Interviewer: The target is a transglycosylase SLT domain-containing protein from a Verrucomicrobiota bacterium, possibly just one domain of it: MVGLALDYLLRTDYNIENCSGKNNVHVDTKKPAGMSLRSDAPISRQDAIQAISWLKKNFAKQIAVAVEGTHYSADHICGIACQETAYFWLRLIDKISVEDVCARCVLDASGDAPNTTRKTFPCDTKAFRKEYGDERTDALIEEANKTRLLRGYSRKNWVYKGYGLFQYDLQFIRVDPDFFFEKQWYRFDACLERVMRELRGTWARHGKIFEAIRAYNGAGNRAAVYAQNVMAYSGFSGEVSETMLA

The starting binder is a nanobody of 124 residues: EVQLLESGGGEVQPGGSLRLSCAASGFTLEYSRMSWYRQAPGKQREWVSTITVRGITYYAESVKGRFTISRDNAKNTLYLQMSSLRAEDTAVYYCAKASYSPLDYNDESIYKYWGQGTLVTVKP

How does it sit on the target?

Designer: It has no placement we can trust. All structures and outcomes here are computed, with binding judged from modelled interfaces and never measured. Numbering runs sequentially along each chain, without an antibody scheme, and each variant is compared with the template, the best design so far.

Interviewer: Does the E30Y variant weaken or strengthen the association with the target?

Designer: It is predicted to weaken it. The mutation replaces a negative charge in the binder's CDR1 loop with an aromatic ring. Neither version settles into a reliable pose, so contacts can't explain the decline. Glu30 stays.

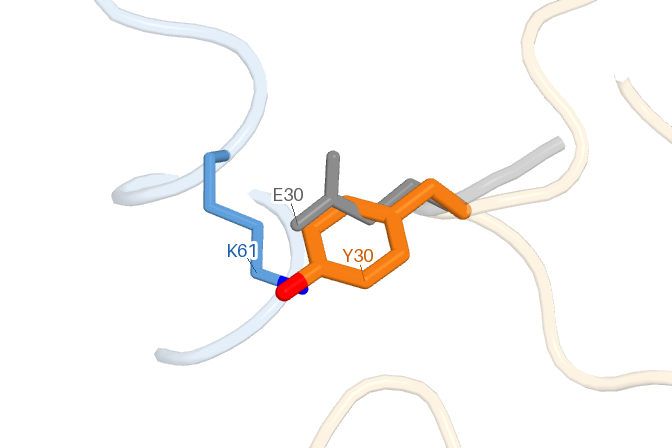
E30Y is shown with the old side chain in gray, the new one in orange and target Lys61 in blue. Dashes in these pictures mark polar contacts in a single prediction; the text goes by what most predictions agree on, which may be fewer bonds.

Interviewer: Should I expect S99K to boost binding?

Designer: No, expect about the same. The template offers no dependable contacts for Ser99, in CDR3, and the longer, positively charged lysine only grazes target Ser73. That seems too little to matter, and the template keeps its serine.

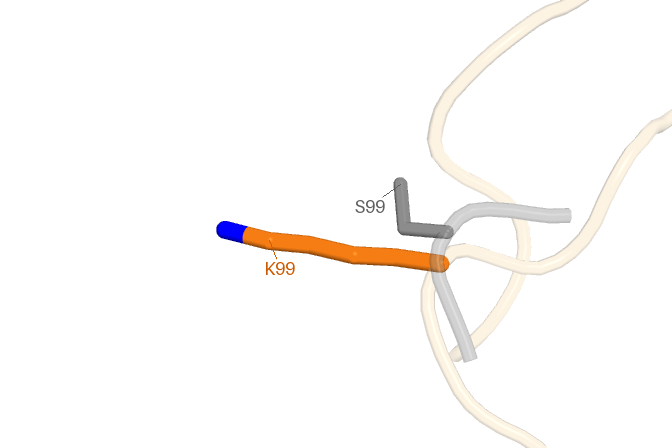
S99K is shown with no target residue close enough to be drawn.

Interviewer: Is R33Y likely to make the binder stickier?

Designer: No, the prediction is less sticky. This CDR1 position trades a flexible, positive side chain for a neutral ring. The pose is uncertain before and after, so I can't point to a lost interaction.

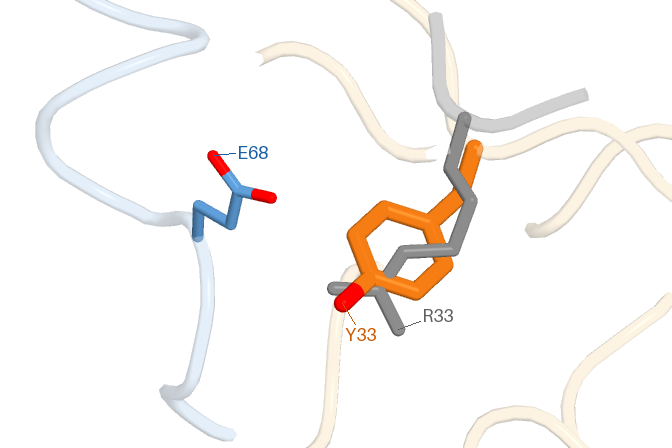
R33Y is shown with target Glu68.

Interviewer: Is R33H something I'd regret ordering?

Designer: Probably; computed binding gets worse, again without a trustworthy pose. Histidine is mostly neutral, so both replacements give up arginine's charge. That may be their shared problem, though no contact confirms it. Arg33 stays.

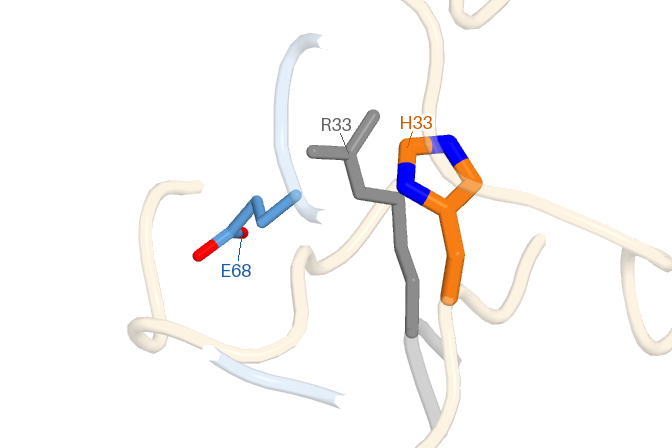
R33H is shown with target Glu68.

Interviewer: Up, down, or flat: binding after L103P?

Designer: Up, by a large predicted margin. With leucine at this CDR3 position the binder has no settled placement, whereas Pro103 rests against Gly69 and His71 in a target loop. Proline's ring restricts the backbone and offers a compact nonpolar surface, so it may both shape CDR3 and fit closely against a glycine, which has no side chain in the way. This variant becomes the template.

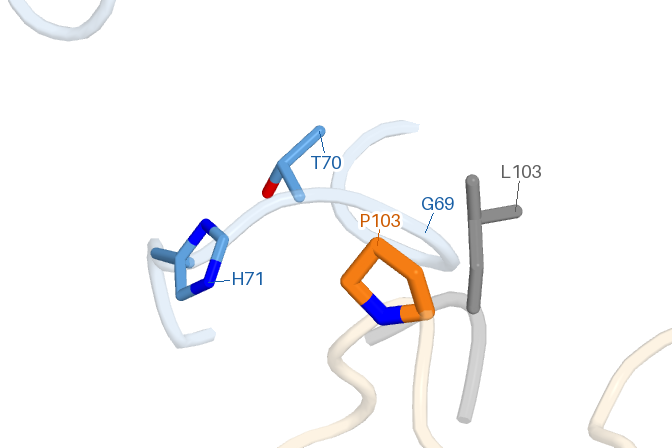
L103P is shown with target Gly69, Thr70 and His71.

Interviewer: Any binding penalty from P103W?

Designer: Yes, a large one is predicted. Tryptophan still lies against target Gly69 and adds a hydrogen bond to its backbone, but loses proline's contact with target His71. Elsewhere, the backbone of binder Gly26 gains a hydrogen bond to target Ser241. I infer that these additions can't replace proline's fit or stiffness, so Pro103 stays.

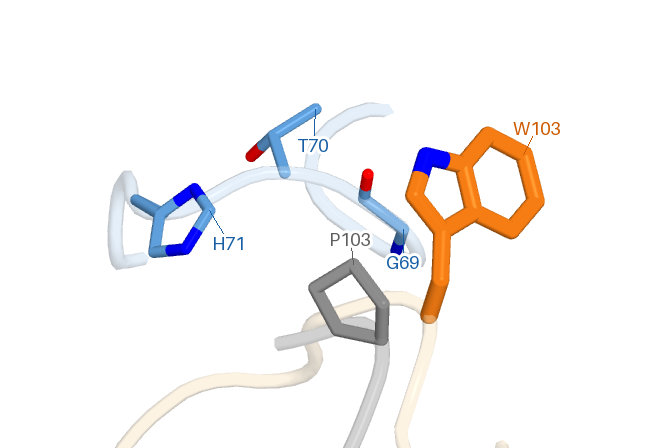
P103W is shown with target Gly69, Thr70 and His71.

Interviewer: Does T28V weaken or strengthen the association?

Designer: It strengthens it in the model. Thr28, in CDR1, only brushes target Leu245, while Val28 sits against target Glu242 and Met244. Valine is about threonine's size, with a methyl in place of the hydroxyl, which plausibly suits methionine and the carbon stretch of glutamate. Val28 joins Pro103 in the template.

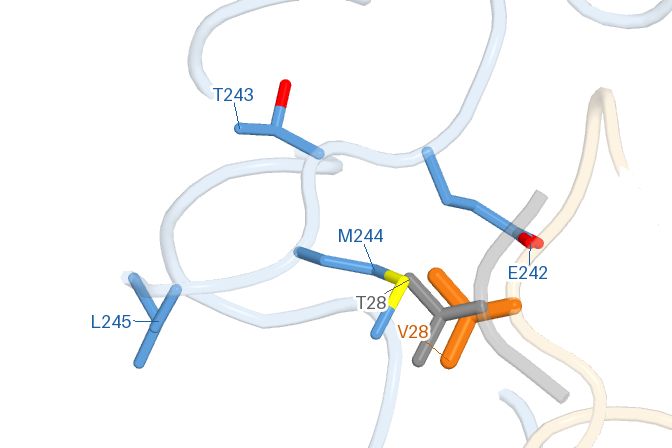
T28V is shown with target Glu242, Thr243, Met244 and Leu245.

Interviewer: Should I expect a boost from T52R?

Designer: No, expect a steep decline. Thr52, in CDR2, hardly reaches target Glu68, and arginine both presses against it and forms a salt bridge. But its neighbours pay: binder Val53 loses its packing against target Val65, and binder Arg54 loses its backbone hydrogen bond to Glu68. The bulkier side chain probably displaces the loop, costing more than the charge pairing returns. Thr52 stays.

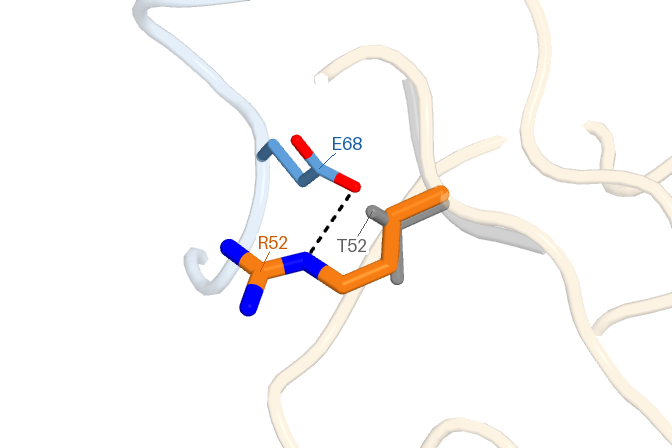
T52R is shown with target Glu68.

Interviewer: Is P103L likely to make this template stickier?

Designer: No, it is predicted to be far less sticky. Restoring leucine gives up proline's packing against target Gly69 and His71, and the leucine finds no consistent partner. So proline's advantage holds with Val28 present, and the template keeps it.

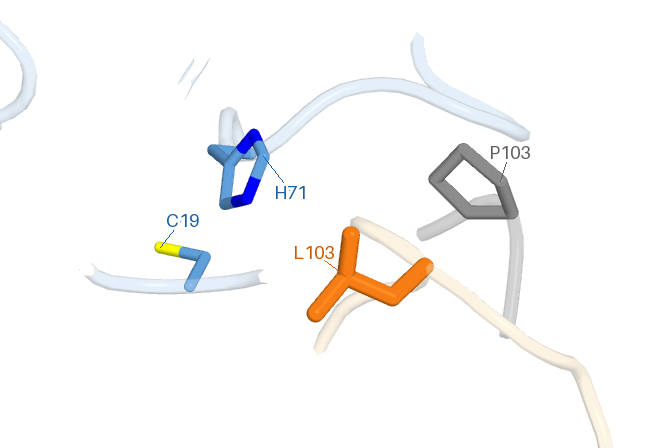
P103L is shown with target Cys19 and His71, with the old binder laid onto the new pose.

Interviewer: Would I regret ordering S101T?

Designer: No, it improves predicted binding. At this CDR3 position, serine and threonine both lie against target Glu68 and make a backbone-to-backbone hydrogen bond with target Gly69. The difference appears in CDR2, where binder Thr52 now packs against Glu68. Threonine's branched side chain may steady CDR3 and help both loops seat around that glutamate. Thr101 goes into the template.

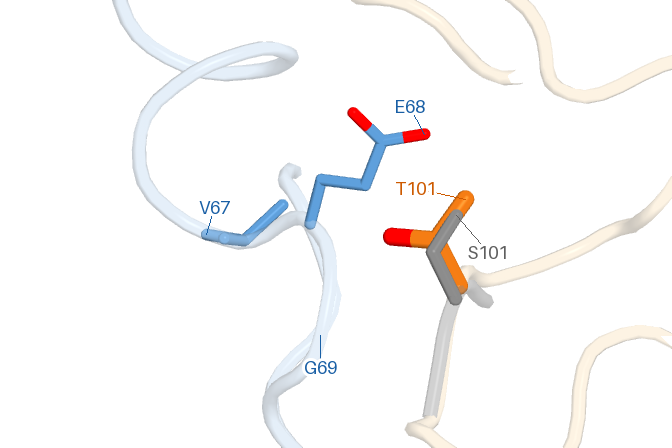
S101T is shown with target Val67, Glu68 and Gly69.

Interviewer: After V53G, is binding up, down, or flat?

Designer: Sharply down in the prediction. Binder Val53 nestles against Ala64 and Val65 on a target helix and against nearby Glu68, to which its backbone also hydrogen bonds. With glycine, no reliable pose remains. Removing the side chain takes away nonpolar surface and loosens the backbone, and either could be responsible. Val53 stays.

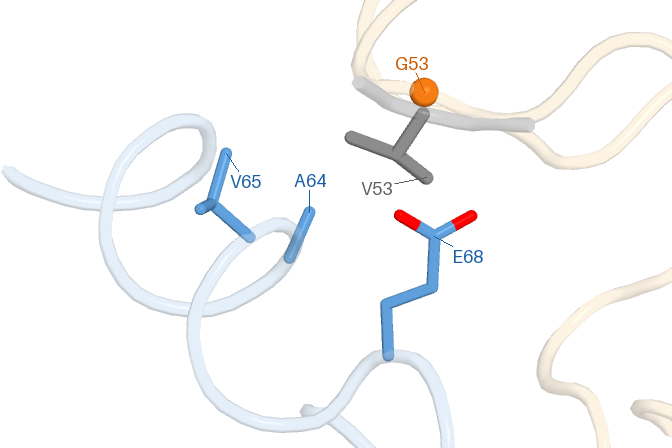
V53G is shown with target Ala64, Val65 and Glu68, with the variant laid onto the earlier design's pose.

Interviewer: Does R54K carry a binding penalty?

Designer: Essentially none is predicted, and no bonus either. Arg54, in CDR2, lies against target Val65 and hydrogen bonds to that residue's backbone. It also forms a salt bridge with target Glu68 and bonds to it through its own backbone. Lysine keeps only the Val65 packing and the backbone bond to Glu68, which suggests the other interactions are dispensable here. With no gain, the template retains Arg54.

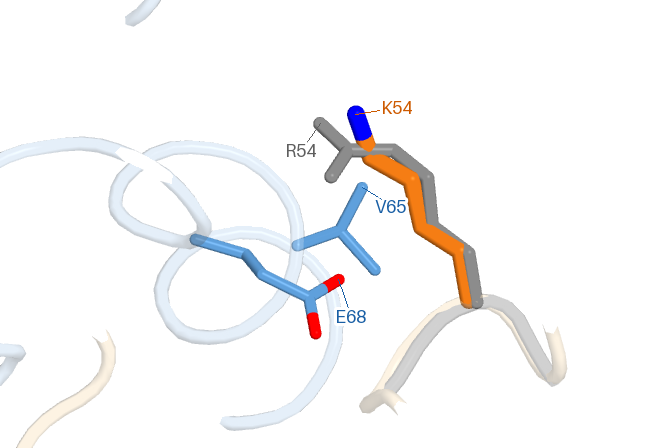
R54K is shown with target Val65 and Glu68.

Interviewer: Does Y31R strengthen the association or weaken it?

Designer: It greatly weakens the modelled association. Tyr31, in CDR1, leans on Ala60 and Lys61 in the target helix, and with arginine the binder's placement becomes uncertain. A flat ring suits alanine's methyl and lysine's carbon chain, whereas arginine lacks that ring and could bring a positive charge near another. Tyr31 stays.

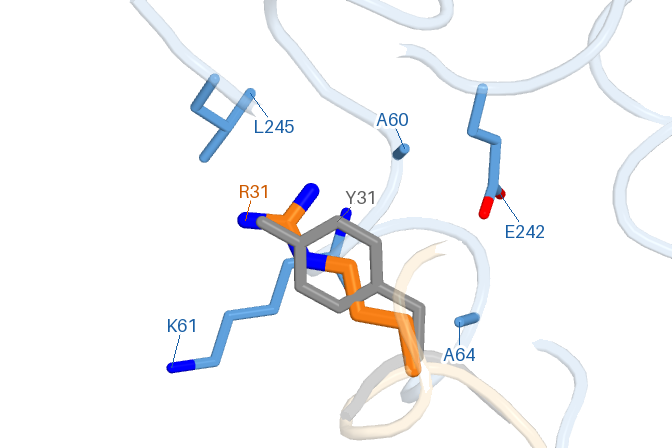
Y31R is shown with target Ala60, Lys61, Ala64, Glu242 and Leu245, with the variant laid onto the earlier design's pose.

Interviewer: Should I expect R54H to boost binding?

Designer: No, expect a decline. Histidine keeps the hydrogen bond to the backbone of target Val65 and rests against target Glu68. It loses arginine's Val65 packing, along with the backbone bond and salt bridge to Glu68, although binder Arg33 picks up a salt bridge there. Since lysine also lacks the bridge and does no harm, the packing and backbone bond are the likelier losses to matter. The template is unchanged.

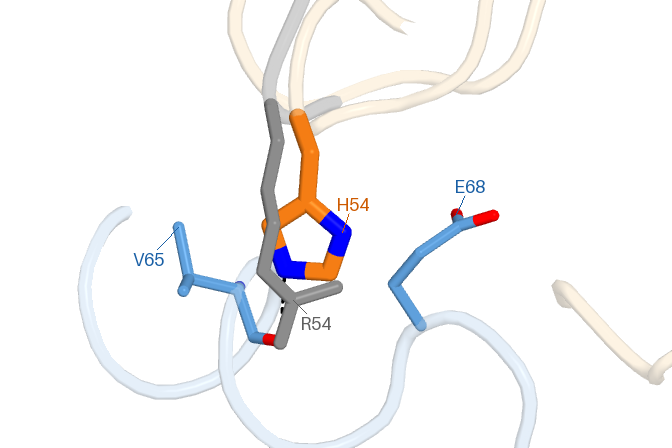
R54H is shown with target Val65 and Glu68.

Interviewer: Is the binder likely to be stickier with F27R?

Designer: No, much less sticky, by the prediction. Phe27, in CDR1, only skims target Glu242, and arginine similarly skims target Leu245 and Ala246. Binder Arg33 and Lys97 even gain salt bridges, to target Glu68 and Glu242 respectively, so the contacts don't explain the drop. In nanobodies, a phenylalanine here often tucks inward to support CDR1, and a charged replacement might disturb that. Phe27 stays.

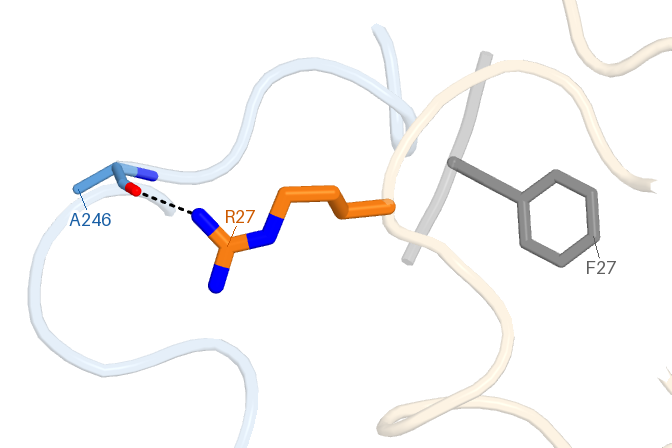
F27R is shown with target Ala246, with the old binder laid onto the new pose.

Interviewer: Binding-wise, would I regret ordering Y31P?

Designer: Probably; predicted binding gets far worse. Tyrosine's packing against target Ala60 and Lys61 gives way to an unreliable pose. Proline may also distort CDR1, but since the very different arginine fares badly too, losing the tyrosine's packing is the simplest shared explanation. The mutation is not carried forward.

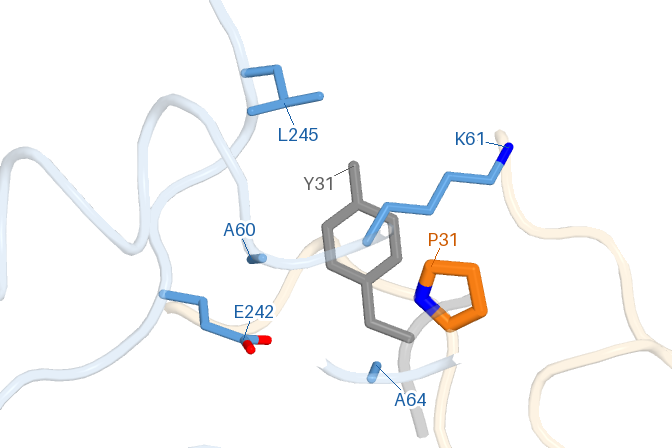
Y31P is shown with target Ala60, Lys61, Ala64, Glu242 and Leu245, with the variant laid onto the earlier design's pose.

Interviewer: Which design ranks best overall?

Designer: The one combining L103P, T28V and S101T. It ranks far above the start, and its interface is confidently predicted. Its sequence is: EVQLLESGGGEVQPGGSLRLSCAASGFVLEYSRMSWYRQAPGKQREWVSTITVRGITYYAESVKGRFTISRDNAKNTLYLQMSSLRAEDTAVYYCAKASYTPPDYNDESIYKYWGQGTLVTVKP

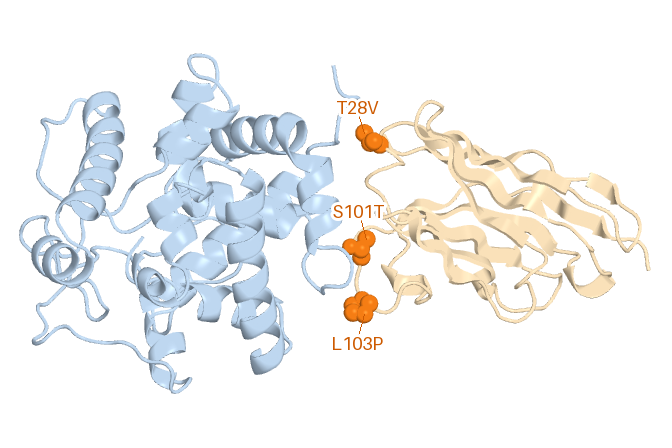
The whole final complex is shown with the target in pale blue, the binder in pale orange and the side chains that differ from the start as orange spheres.

Interviewer: So what does this target want from a binder?

Designer: The predictions favor close packing and backbone hydrogen bonds along the target's helix and loop from Ala60 to Ser73, centred on Glu68. In CDR3, they favor proline at 103 against target Gly69 and His71, and threonine at 101 beside Glu68. In CDR2, they favor a compact threonine at 52, nonpolar valine at 53, and a long, positive arginine or lysine at 54 lying against target Val65.

In CDR1, the preferences are aromatic Tyr31 against target Ala60 and Lys61, nonpolar Val28 against target Glu242, and Phe27 left in place. The final model also pairs binder Glu30 with target Lys61 in a salt bridge and sets binder Tyr100 against target Ser73, though no variant tests either in that pose.

The predictions argue against large side chains at 52 or 103, stripping the side chain from 53, and giving up the aromatic rings at 27 or 31. They also caution against judging a mutation by an added salt bridge or hydrogen bond, since preserving the existing fit appears to count for more on this surface.